# Mutations in a minibinder against a myosin-2 essential light chain

The binder covers a largely helical surface of myosin-2 essential light chain isoform X2 from Malacalcyonacea, where hydrophobic patches lie among charged side chains and loops. The target sequence shown may be a single domain of that protein. All structures and binding outcomes described here are computed predictions rather than measurements.

Target sequence: MGDLSDKELTLCKDVFSLYDTTGSDKIALSSMGEALRAMRTNPTEADIQKITKDFKTNEISFDQFLPVYSSLKQHQDQLGHKGTPEGIIECFRHFDRDLNGVVSSGELRNLLTTLGEKLSDEEFDSLTSGYINNKGEVSYEDFVRGVMEM

Starting binder: SDDDDEAEQEELIRQLAALQVAYRKALKIKRRAEAAGDEEEAEKIQKRIDKLRRLIRIFLVRLFRVIARRRR

Predicted complex (target, then binder):
């Protein structure tokens, strides 16, 4: 079974499927490293070579991919590897309609305080204090880097 | 505890990084399906894109709640 949550299993399958260019529920063995890195497991090239030597074909199925991912994730969890702000900055770029590196403070508040799970206005004000310029805009790169370094 | 919050923050960051990669890849697949005139595949991948966008928003809020909690 493994120690993956239902949400994580679903994410893993979604990412795997994006590398499955033929729709056959298999990916090229040469794509395994890219798919594992898309799941942020950070295997070395030696890790990839060691893992891939056990497979006798040019392709692997999801059933073969999943235990590899689970093992690498468990190993990284034991090491306490930190994520980086770059992935989060890229998420904000999705919401940057003008692609200019900023979002208005009102748009950021709407994103973080009004849907489903949400920040309180007090939490929002605390986090954004010092990141809103005189035009009412937030550089999300500066914001993300600043709050994640704390 | 601070250790539990730090681990939760790191897990959320990893999950968001994976989601944004999947979102960008899904956009590329949709563009390919549209260029090929495969409207059924384009609609199928659009449903996945919508799910990924929704997950990204949920996990962003969760991340910033953990960050806010760690600041008090």
């Amino acid at each position: 079974m493994g120690d993956l949550s239902d949400k994580e299993l679903t994410l893993c399958k979604d990412v795997f499927s994006l590398y499955d260019t033929t729709g056959s529920d298999k990916i090229a063995l040469s794509s395994m490293g890219e798919a594992l890195r898309a799941m942020r497991t950070n295997p070395t090239e030696a890790d990839i070579q060691k893992i891939t030597k056990d497979f006798k074909t040019n392709e692997i199925s999801f059933d073969q991919f999943l235990p590899v991912y689970s093992s690498l994730k468990q190993h990284q969890d034991q090491l306490g590897h930190k994520g980086t702000p770059e992935g989060i900055i890229e998420c904000f770029r999705h919401f940057d309609r003008d692609l200019n590196g900023v979002v208005s403070s009102g748009e950021l508040r709407n994103l973080l305080t009004t849907l489903g799970e949400k920040l309180s206005d007090e939490e929002f004000d605390s986090l954004t204090s010092g990141y809103i310029n005189n035009k009412g805009e937030v550089s999300y790169e500066d914001f993300v880097r600043g709050v994640m370094e704390m | 505890s601070d250790d539990d919050d730090e681990a939760e923050q790191e897990e959320l960051i990893r999950q968001l990084a994976a989601l944004q990669v999947a979102y960008r890849k899904a956009l590329k697949i949709k563009r390919r399906a549209e260029a090929a005139g495969d409207e059924e595949e384009a609609e199928k991948i659009q449903k996945r894109i919508d799910k990924l966008r929704r997950l990204i928003r949920i996990f962003l809020v969760r991340l910033f709640r953990v960050i806010a909690r760690r600041r008090r």

The 72-residue binder meets the target with two helices. Every mutation is in the binder, and each mutant is made from and compared with the baseline, the best design up to that point.

## A17->S

Bearing A17->S, the binder is predicted to hold the target with about unchanged strength. Alanine at this helix 1 position rests against target R40, and serine does the same. The added hydroxyl appears tolerated without offering an advantage, and the starting design remains the baseline.

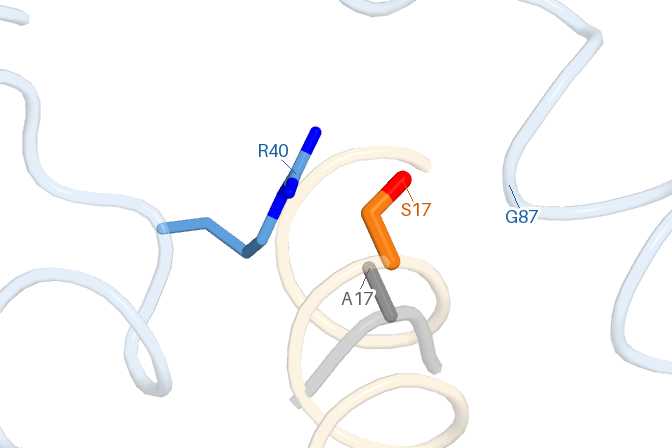
A17->S near target R40 and G87, with the old side chain in gray, the new one in orange and target residues in blue. Throughout, dashed lines are the polar contacts of just the one model drawn; only those that persist from model to model count as bonds in the text.

## L16->K and K51->I

With L16->K and K51->I, predicted binding is far looser. Binder L16, in helix 1, packs against target I88 and C91, while K51, in helix 2, only grazes target T10 and D14. The mutant has no reliable pose. Placing a charge on a hydrophobic patch is a plausible cause, although the two mutations are not separated.

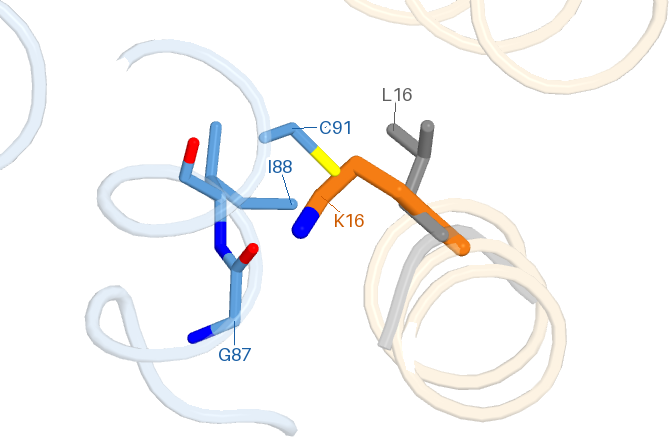
L16->K, overlaid on the earlier design's pose, with target G87, I88 and C91.

## Q9->Y and L60->F

The predicted outcome for Q9->Y with L60->F is a loss relative to the baseline. Binder Q9 in helix 1 scarcely reaches target M148, and L60 in helix 2 lies against target C91. Both replacements add aromatic bulk that may be hard to accommodate, but the mutant cannot be placed with enough confidence to locate any crowding.

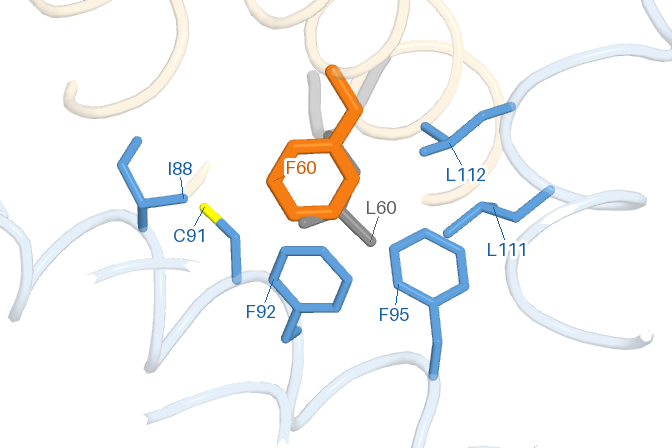
L60->F among target I88, C91, F92, F95, L111 and L112.

## R48->E and R62->K

When R48->E and R62->K are modeled together, the complex is destabilized. In helix 2, binder R48 lightly brushes target D14 and S17, while R62 forms a salt bridge with target E117 despite the nearby positive charge of target K7. The new pose is uncertain. Glutamate could be repelled by target D14, or the shorter lysine could pair less well with E117.

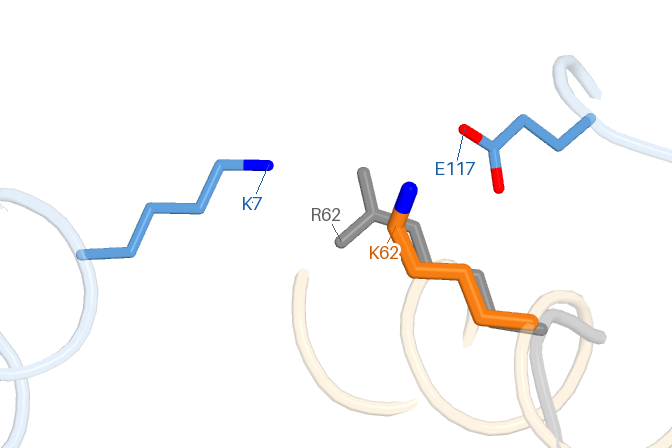
R62->K, overlaid on the earlier design's pose, with target K7 and E117.

## R57->F and A68->W

Carrying R57->F and A68->W, the binder is predicted to bind much less strongly. In helix 2, binder R57 lies along target L111 and L115, and A68 sits against target E123 and L127. No dependable pose emerges. Rigid rings may fit poorly in place of a flexible chain and a methyl group, but neither mutation can be singled out.

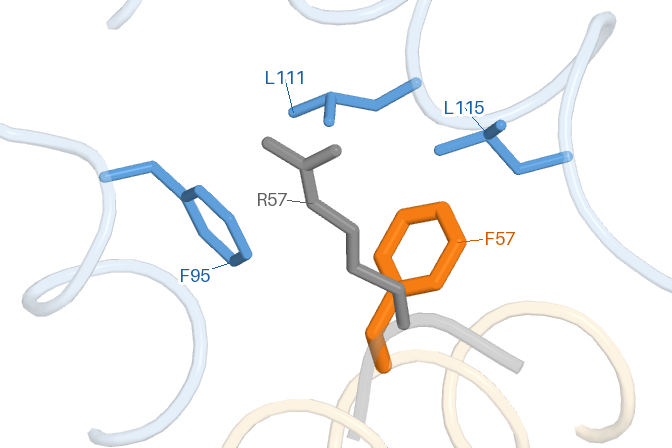
R57->F beside target F95, L111 and L115.

## Y23->K

For Y23->K, the prediction is a far looser complex. The binder's helix 1 tyrosine packs against target H94, whereas the lysine mutant has no trustworthy placement. The cost could come from losing the ring or from introducing a long, charged side chain, and this mutant alone does not distinguish them.

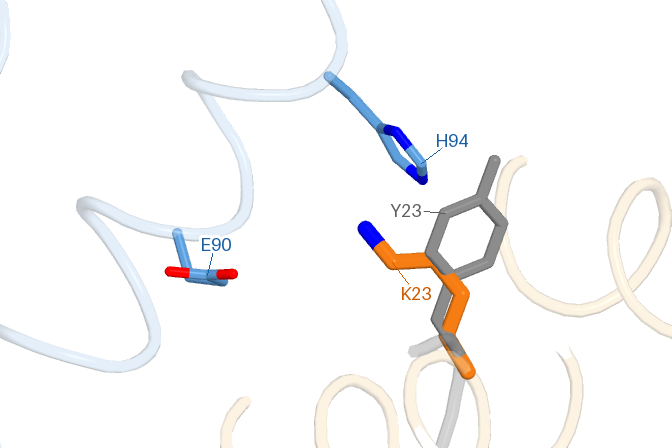
Y23->K near target E90 and H94.

## I56->L and A68->L

The computed outcome for I56->L with A68->L, both in helix 2, is essentially a draw. Binder I56 packs against target C91 and F95, but leucine there only skims C91. Binder L68 keeps the alanine's contacts with target E123 and L127, so this site can evidently take a somewhat larger side chain.

Elsewhere, binder R14 and R24 gain packing against target R40 and H94, respectively, while binder E10 loses its hydrogen bond to the target G83 backbone. These changes may offset one another, and the baseline stands.

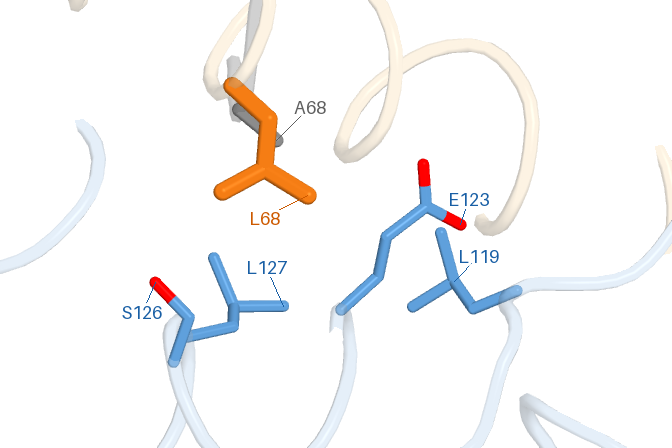
A68->L with target L119, E123, S126 and L127.

## R62->W

Modeling R62->W strongly destabilizes the complex and leaves its pose unresolved. Tryptophan cannot form the salt bridge that binder R62 makes with target E117, and it puts a large ring between charged residues. Together with the earlier lysine mutant, this suggests that arginine's reach and charge both suit the site, though only the tryptophan is tested alone.

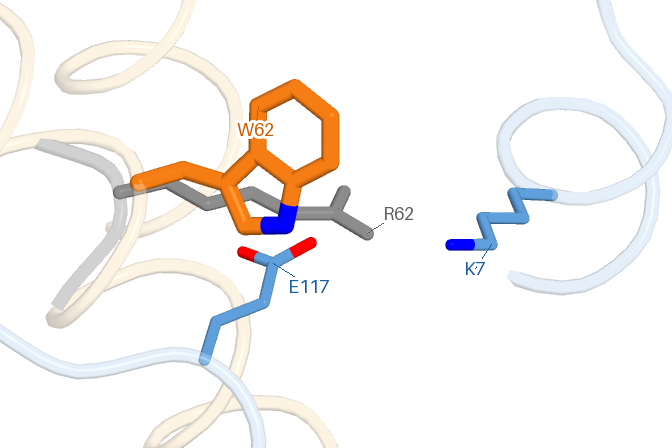
R62->W, overlaid on the earlier design's pose, with target K7 and E117.

## I29->W and R57->M

Bearing I29->W and R57->M, the binder is expected to bind less strongly. Binder I29 in helix 1 contacts target L18, and R57 contacts target L111 and L115. Methionine would seem suited to those leucines, yet the mutant lacks a reliable pose. Tryptophan may be too bulky, or arginine may supply something that both methionine and phenylalanine lack.

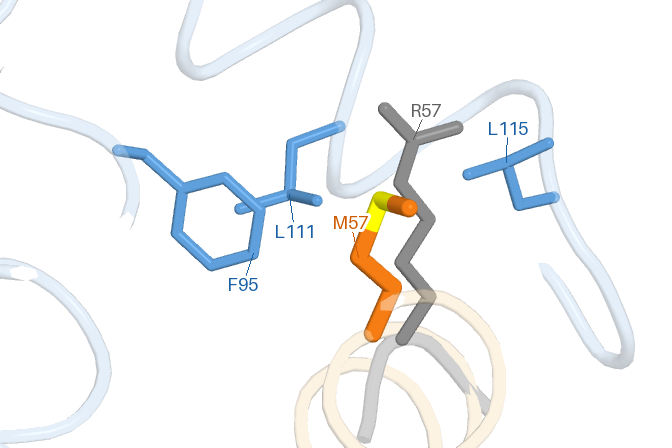
R57->M beside target F95, L111 and L115.

## A17->V and A26->L

With A17->V and A26->L in helix 1, predicted binding loosens. Binder A17 rests against target R40, while A26 makes only glancing contact with target L18. The mutant's placement is uncertain. Since serine is tolerated at 17, the larger, branched valine may exceed the available room, although the leucine could equally be responsible.

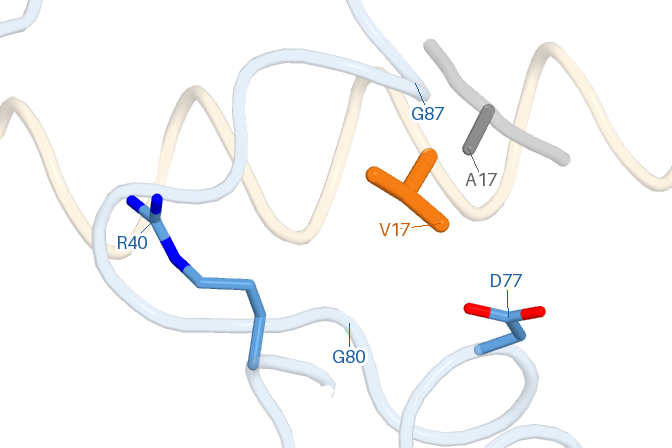
A17->V near target R40, D77, G80 and G87.

## R65->V

For R65->V, the modeled result is a loss against the baseline. The binder's helix 2 arginine packs along target loop residues K118 and L119, and the mutant yields no dependable pose. Valine may be too short to cover this loop, and its branching is also less favorable in a helix.

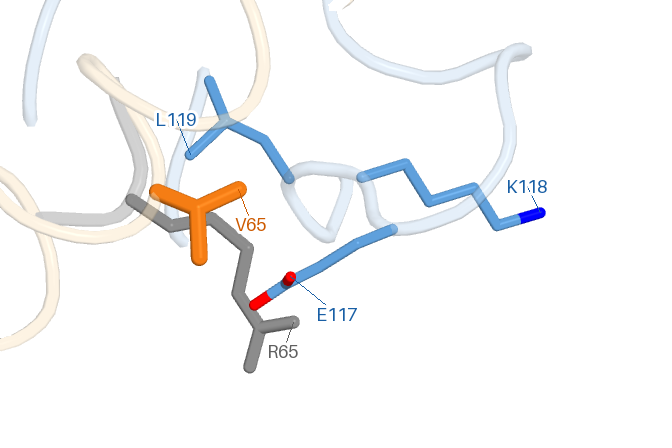
R65->V with target E117, K118 and L119.

## R62->K and R71->Q

When R62->K is modeled with R71->Q, the complex is less stable and its pose is in doubt. Binder R62 pairs with target E117, and R71, at the end of helix 2, lies against target V147 and M150. Both mutants containing K62 fare worse, which hints at a preference for arginine, but each carries a second mutation.

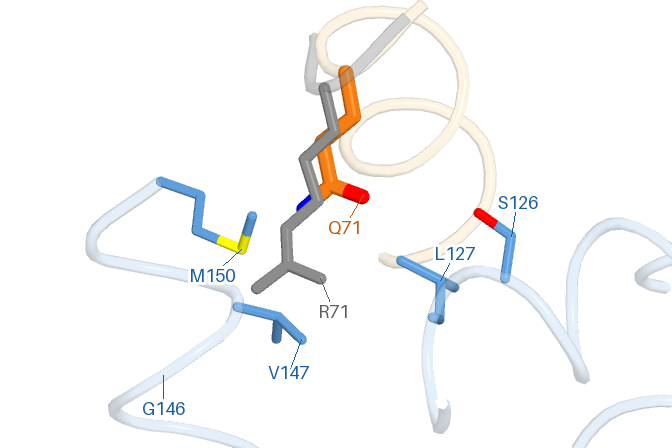
R71->Q with target S126, L127, G146, V147 and M150.

## Y23->A and L63->F

Carrying Y23->A and L63->F, the binder is predicted to bind much more strongly, and this mutant becomes the baseline. Binder A23 retains only marginal contact with target H94, which now hydrogen-bonds to the backbone of binder Q20. In helix 2, binder L63 packs against target I88, whereas F63 reaches target M148.

The phenyl ring may fill this hydrophobic region better, and alanine may let H94 approach helix 1, but their shares of the gain are unknown. The tyrosine is dispensable in this combination, so the Y23->K result more likely reflects a poor fit for lysine.

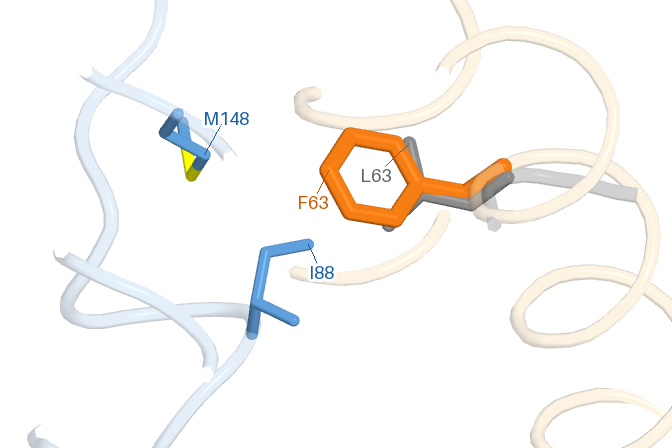
L63->F with target I88 and M148.

## I56->M

For I56->M, the prediction is tighter binding, and the mutation joins the baseline. Methionine keeps the isoleucine's contacts with target C91 and F95 and adds target H94. Its longer, unbranched chain probably follows this surface better than isoleucine or the leucine tried earlier. The gain comes despite loss of the binder Q20 backbone hydrogen bond to H94 and of binder R71 packing against target V147.

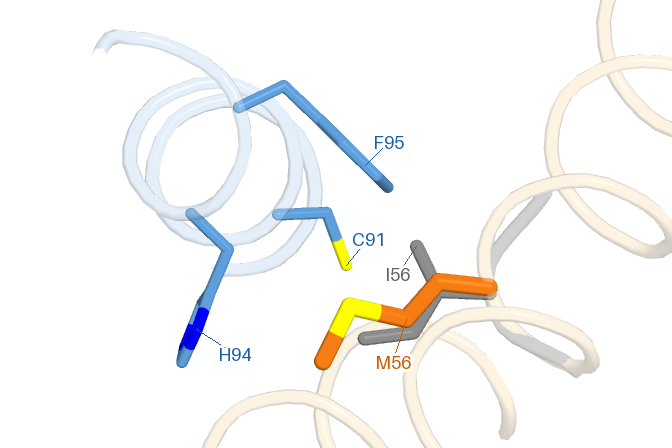
I56->M with target C91, H94 and F95.

## L19->I and Q20->A

The predicted outcome for L19->I with Q20->A is a gain, and both helix 1 mutations enter the baseline. Binder I19 contacts target L11, as the leucine does. Binder A20 keeps the glutamine's contacts with target G87 and E90 but gives up C91.

Elsewhere, binder Q15 and R53 form hydrogen bonds to target E8 and H94, respectively, while binder K25 loses a salt bridge with target E34. The local contacts do not explain the gain; a small resettling of the helices may, with neither mutation isolated.

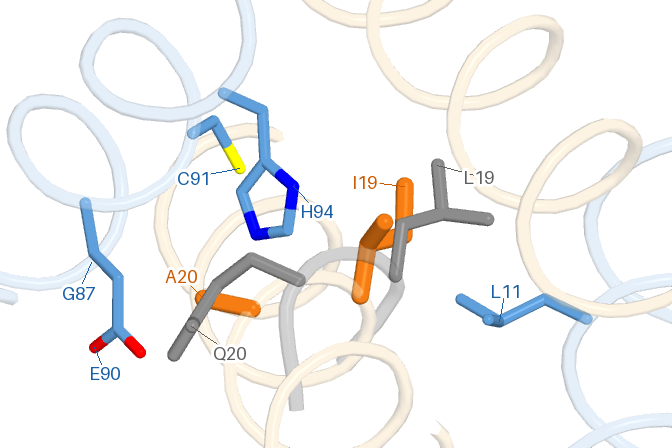
Q20->A and L19->I with target L11, G87, E90, C91 and H94.

## L60->F

When L60->F is modeled alone on this baseline, the complex is greatly destabilized. Binder L60 now packs against target F92, and phenylalanine extends that contact to target C91 and F95. However, binder R14 loses its salt bridge with target E8 and its hydrogen bonds to target Y69 and the M39 backbone. The ring may disturb the seating of the whole binder, consistent with the earlier loss when it accompanies Q9->Y.

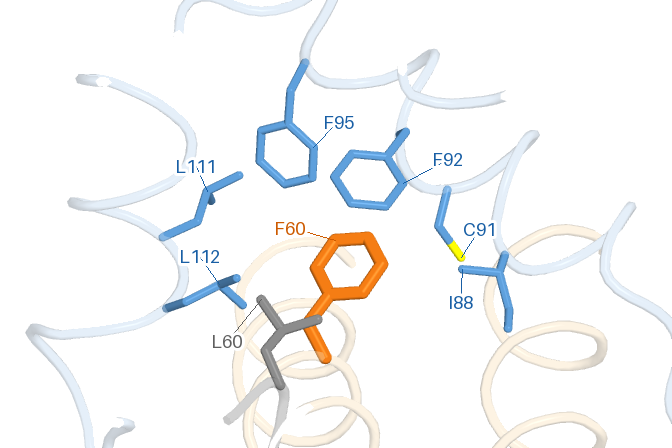
L60->F among target I88, C91, F92, F95, L111 and L112.

## K25->L and F63->H

Bearing K25->L and F63->H, the binder is predicted to bind far less strongly. In helix 1, binder K25 contacts target L18 and Y19, but leucine keeps only Y19. Binder H63 touches target I88 and M148, as F63 does in the baseline, but brings a polar ring to these nonpolar neighbors. Binder R14 and Q15 also lose their hydrogen bonds to the target. Burying histidine is a plausible penalty, though the leucine may contribute.

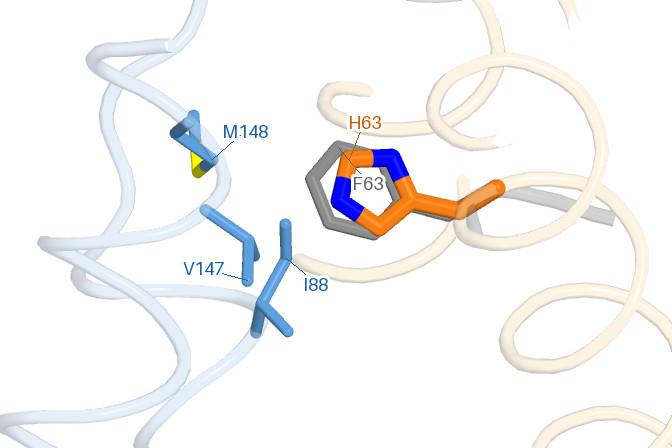
F63->H with target I88, V147 and M148.

## I13->M and R53->K

With I13->M and R53->K, predicted binding is about as tight as the baseline's, and neither is kept. In helix 1, binder M13 retains contact with target G83 and M148 and adds T84, P85 and I88. In helix 2, binder K53 trades the arginine's hydrogen bond to target H94 for packing against target F95. The pose shifts, and binder R14 leaves target E8 and M39 for H81 and K82. The new packing may simply balance the lost polar contacts.

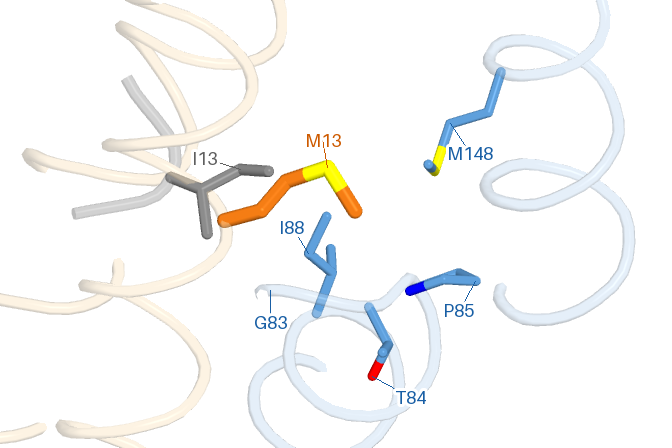
I13->M with target G83, T84, P85, I88 and M148.

## Final design

The best design carries L19->I, Q20->A, Y23->A, I56->M and L63->F. It is predicted to bind far better than the starting binder, with a confidently modeled interface.

Final binder: SDDDDEAEQEELIRQLAAIAVAARKALKIKRRAEAAGDEEEAEKIQKRIDKLRRLMRIFLVRFFRVIARRRR

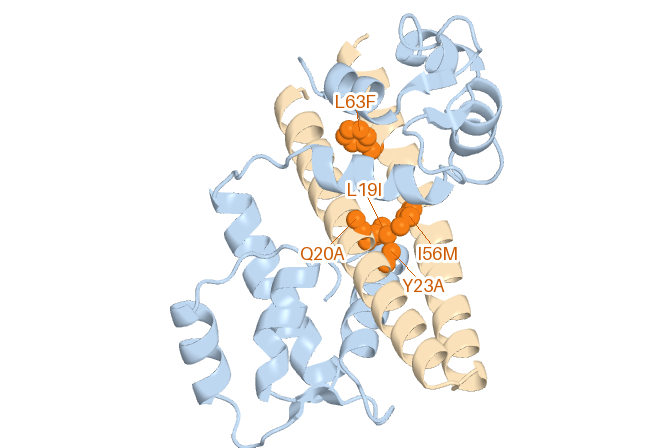
The final complex, with the target in pale blue, the binder in pale orange and side chains that differ from the start as orange spheres.

## What the target favors

The predictions favor a closely fitted hydrophobic face on binder helix 2: flexible methionine at 56 against target C91, H94 and F95, leucine at 60 against target F92, and phenylalanine at 63 against target I88 and M148. Binder F64, never mutated, sits among target F92, L112, L119, L127, F143 and V147. On helix 1, the best model has leucine at 16, isoleucine at 19 and small side chains at 17, 20 and 23. Support for the choices at 16, 19, 20 and 63, and for alanine at 23, comes from paired mutations.

Around this core, the models favor binder R62 opposite target E117 and the long R65 side chain along the adjoining target loop. They also suggest preserving the polar contacts of binder R14 with target E8, M39 and Y69.

The clearest predicted liabilities are binder K23, F60, W62 and V65, each tested alone. Charged or polar side chains at binder positions 16 and 63 also look unfavorable, with less certainty. Additional packing appears to help only when the rest of the interface can accommodate it.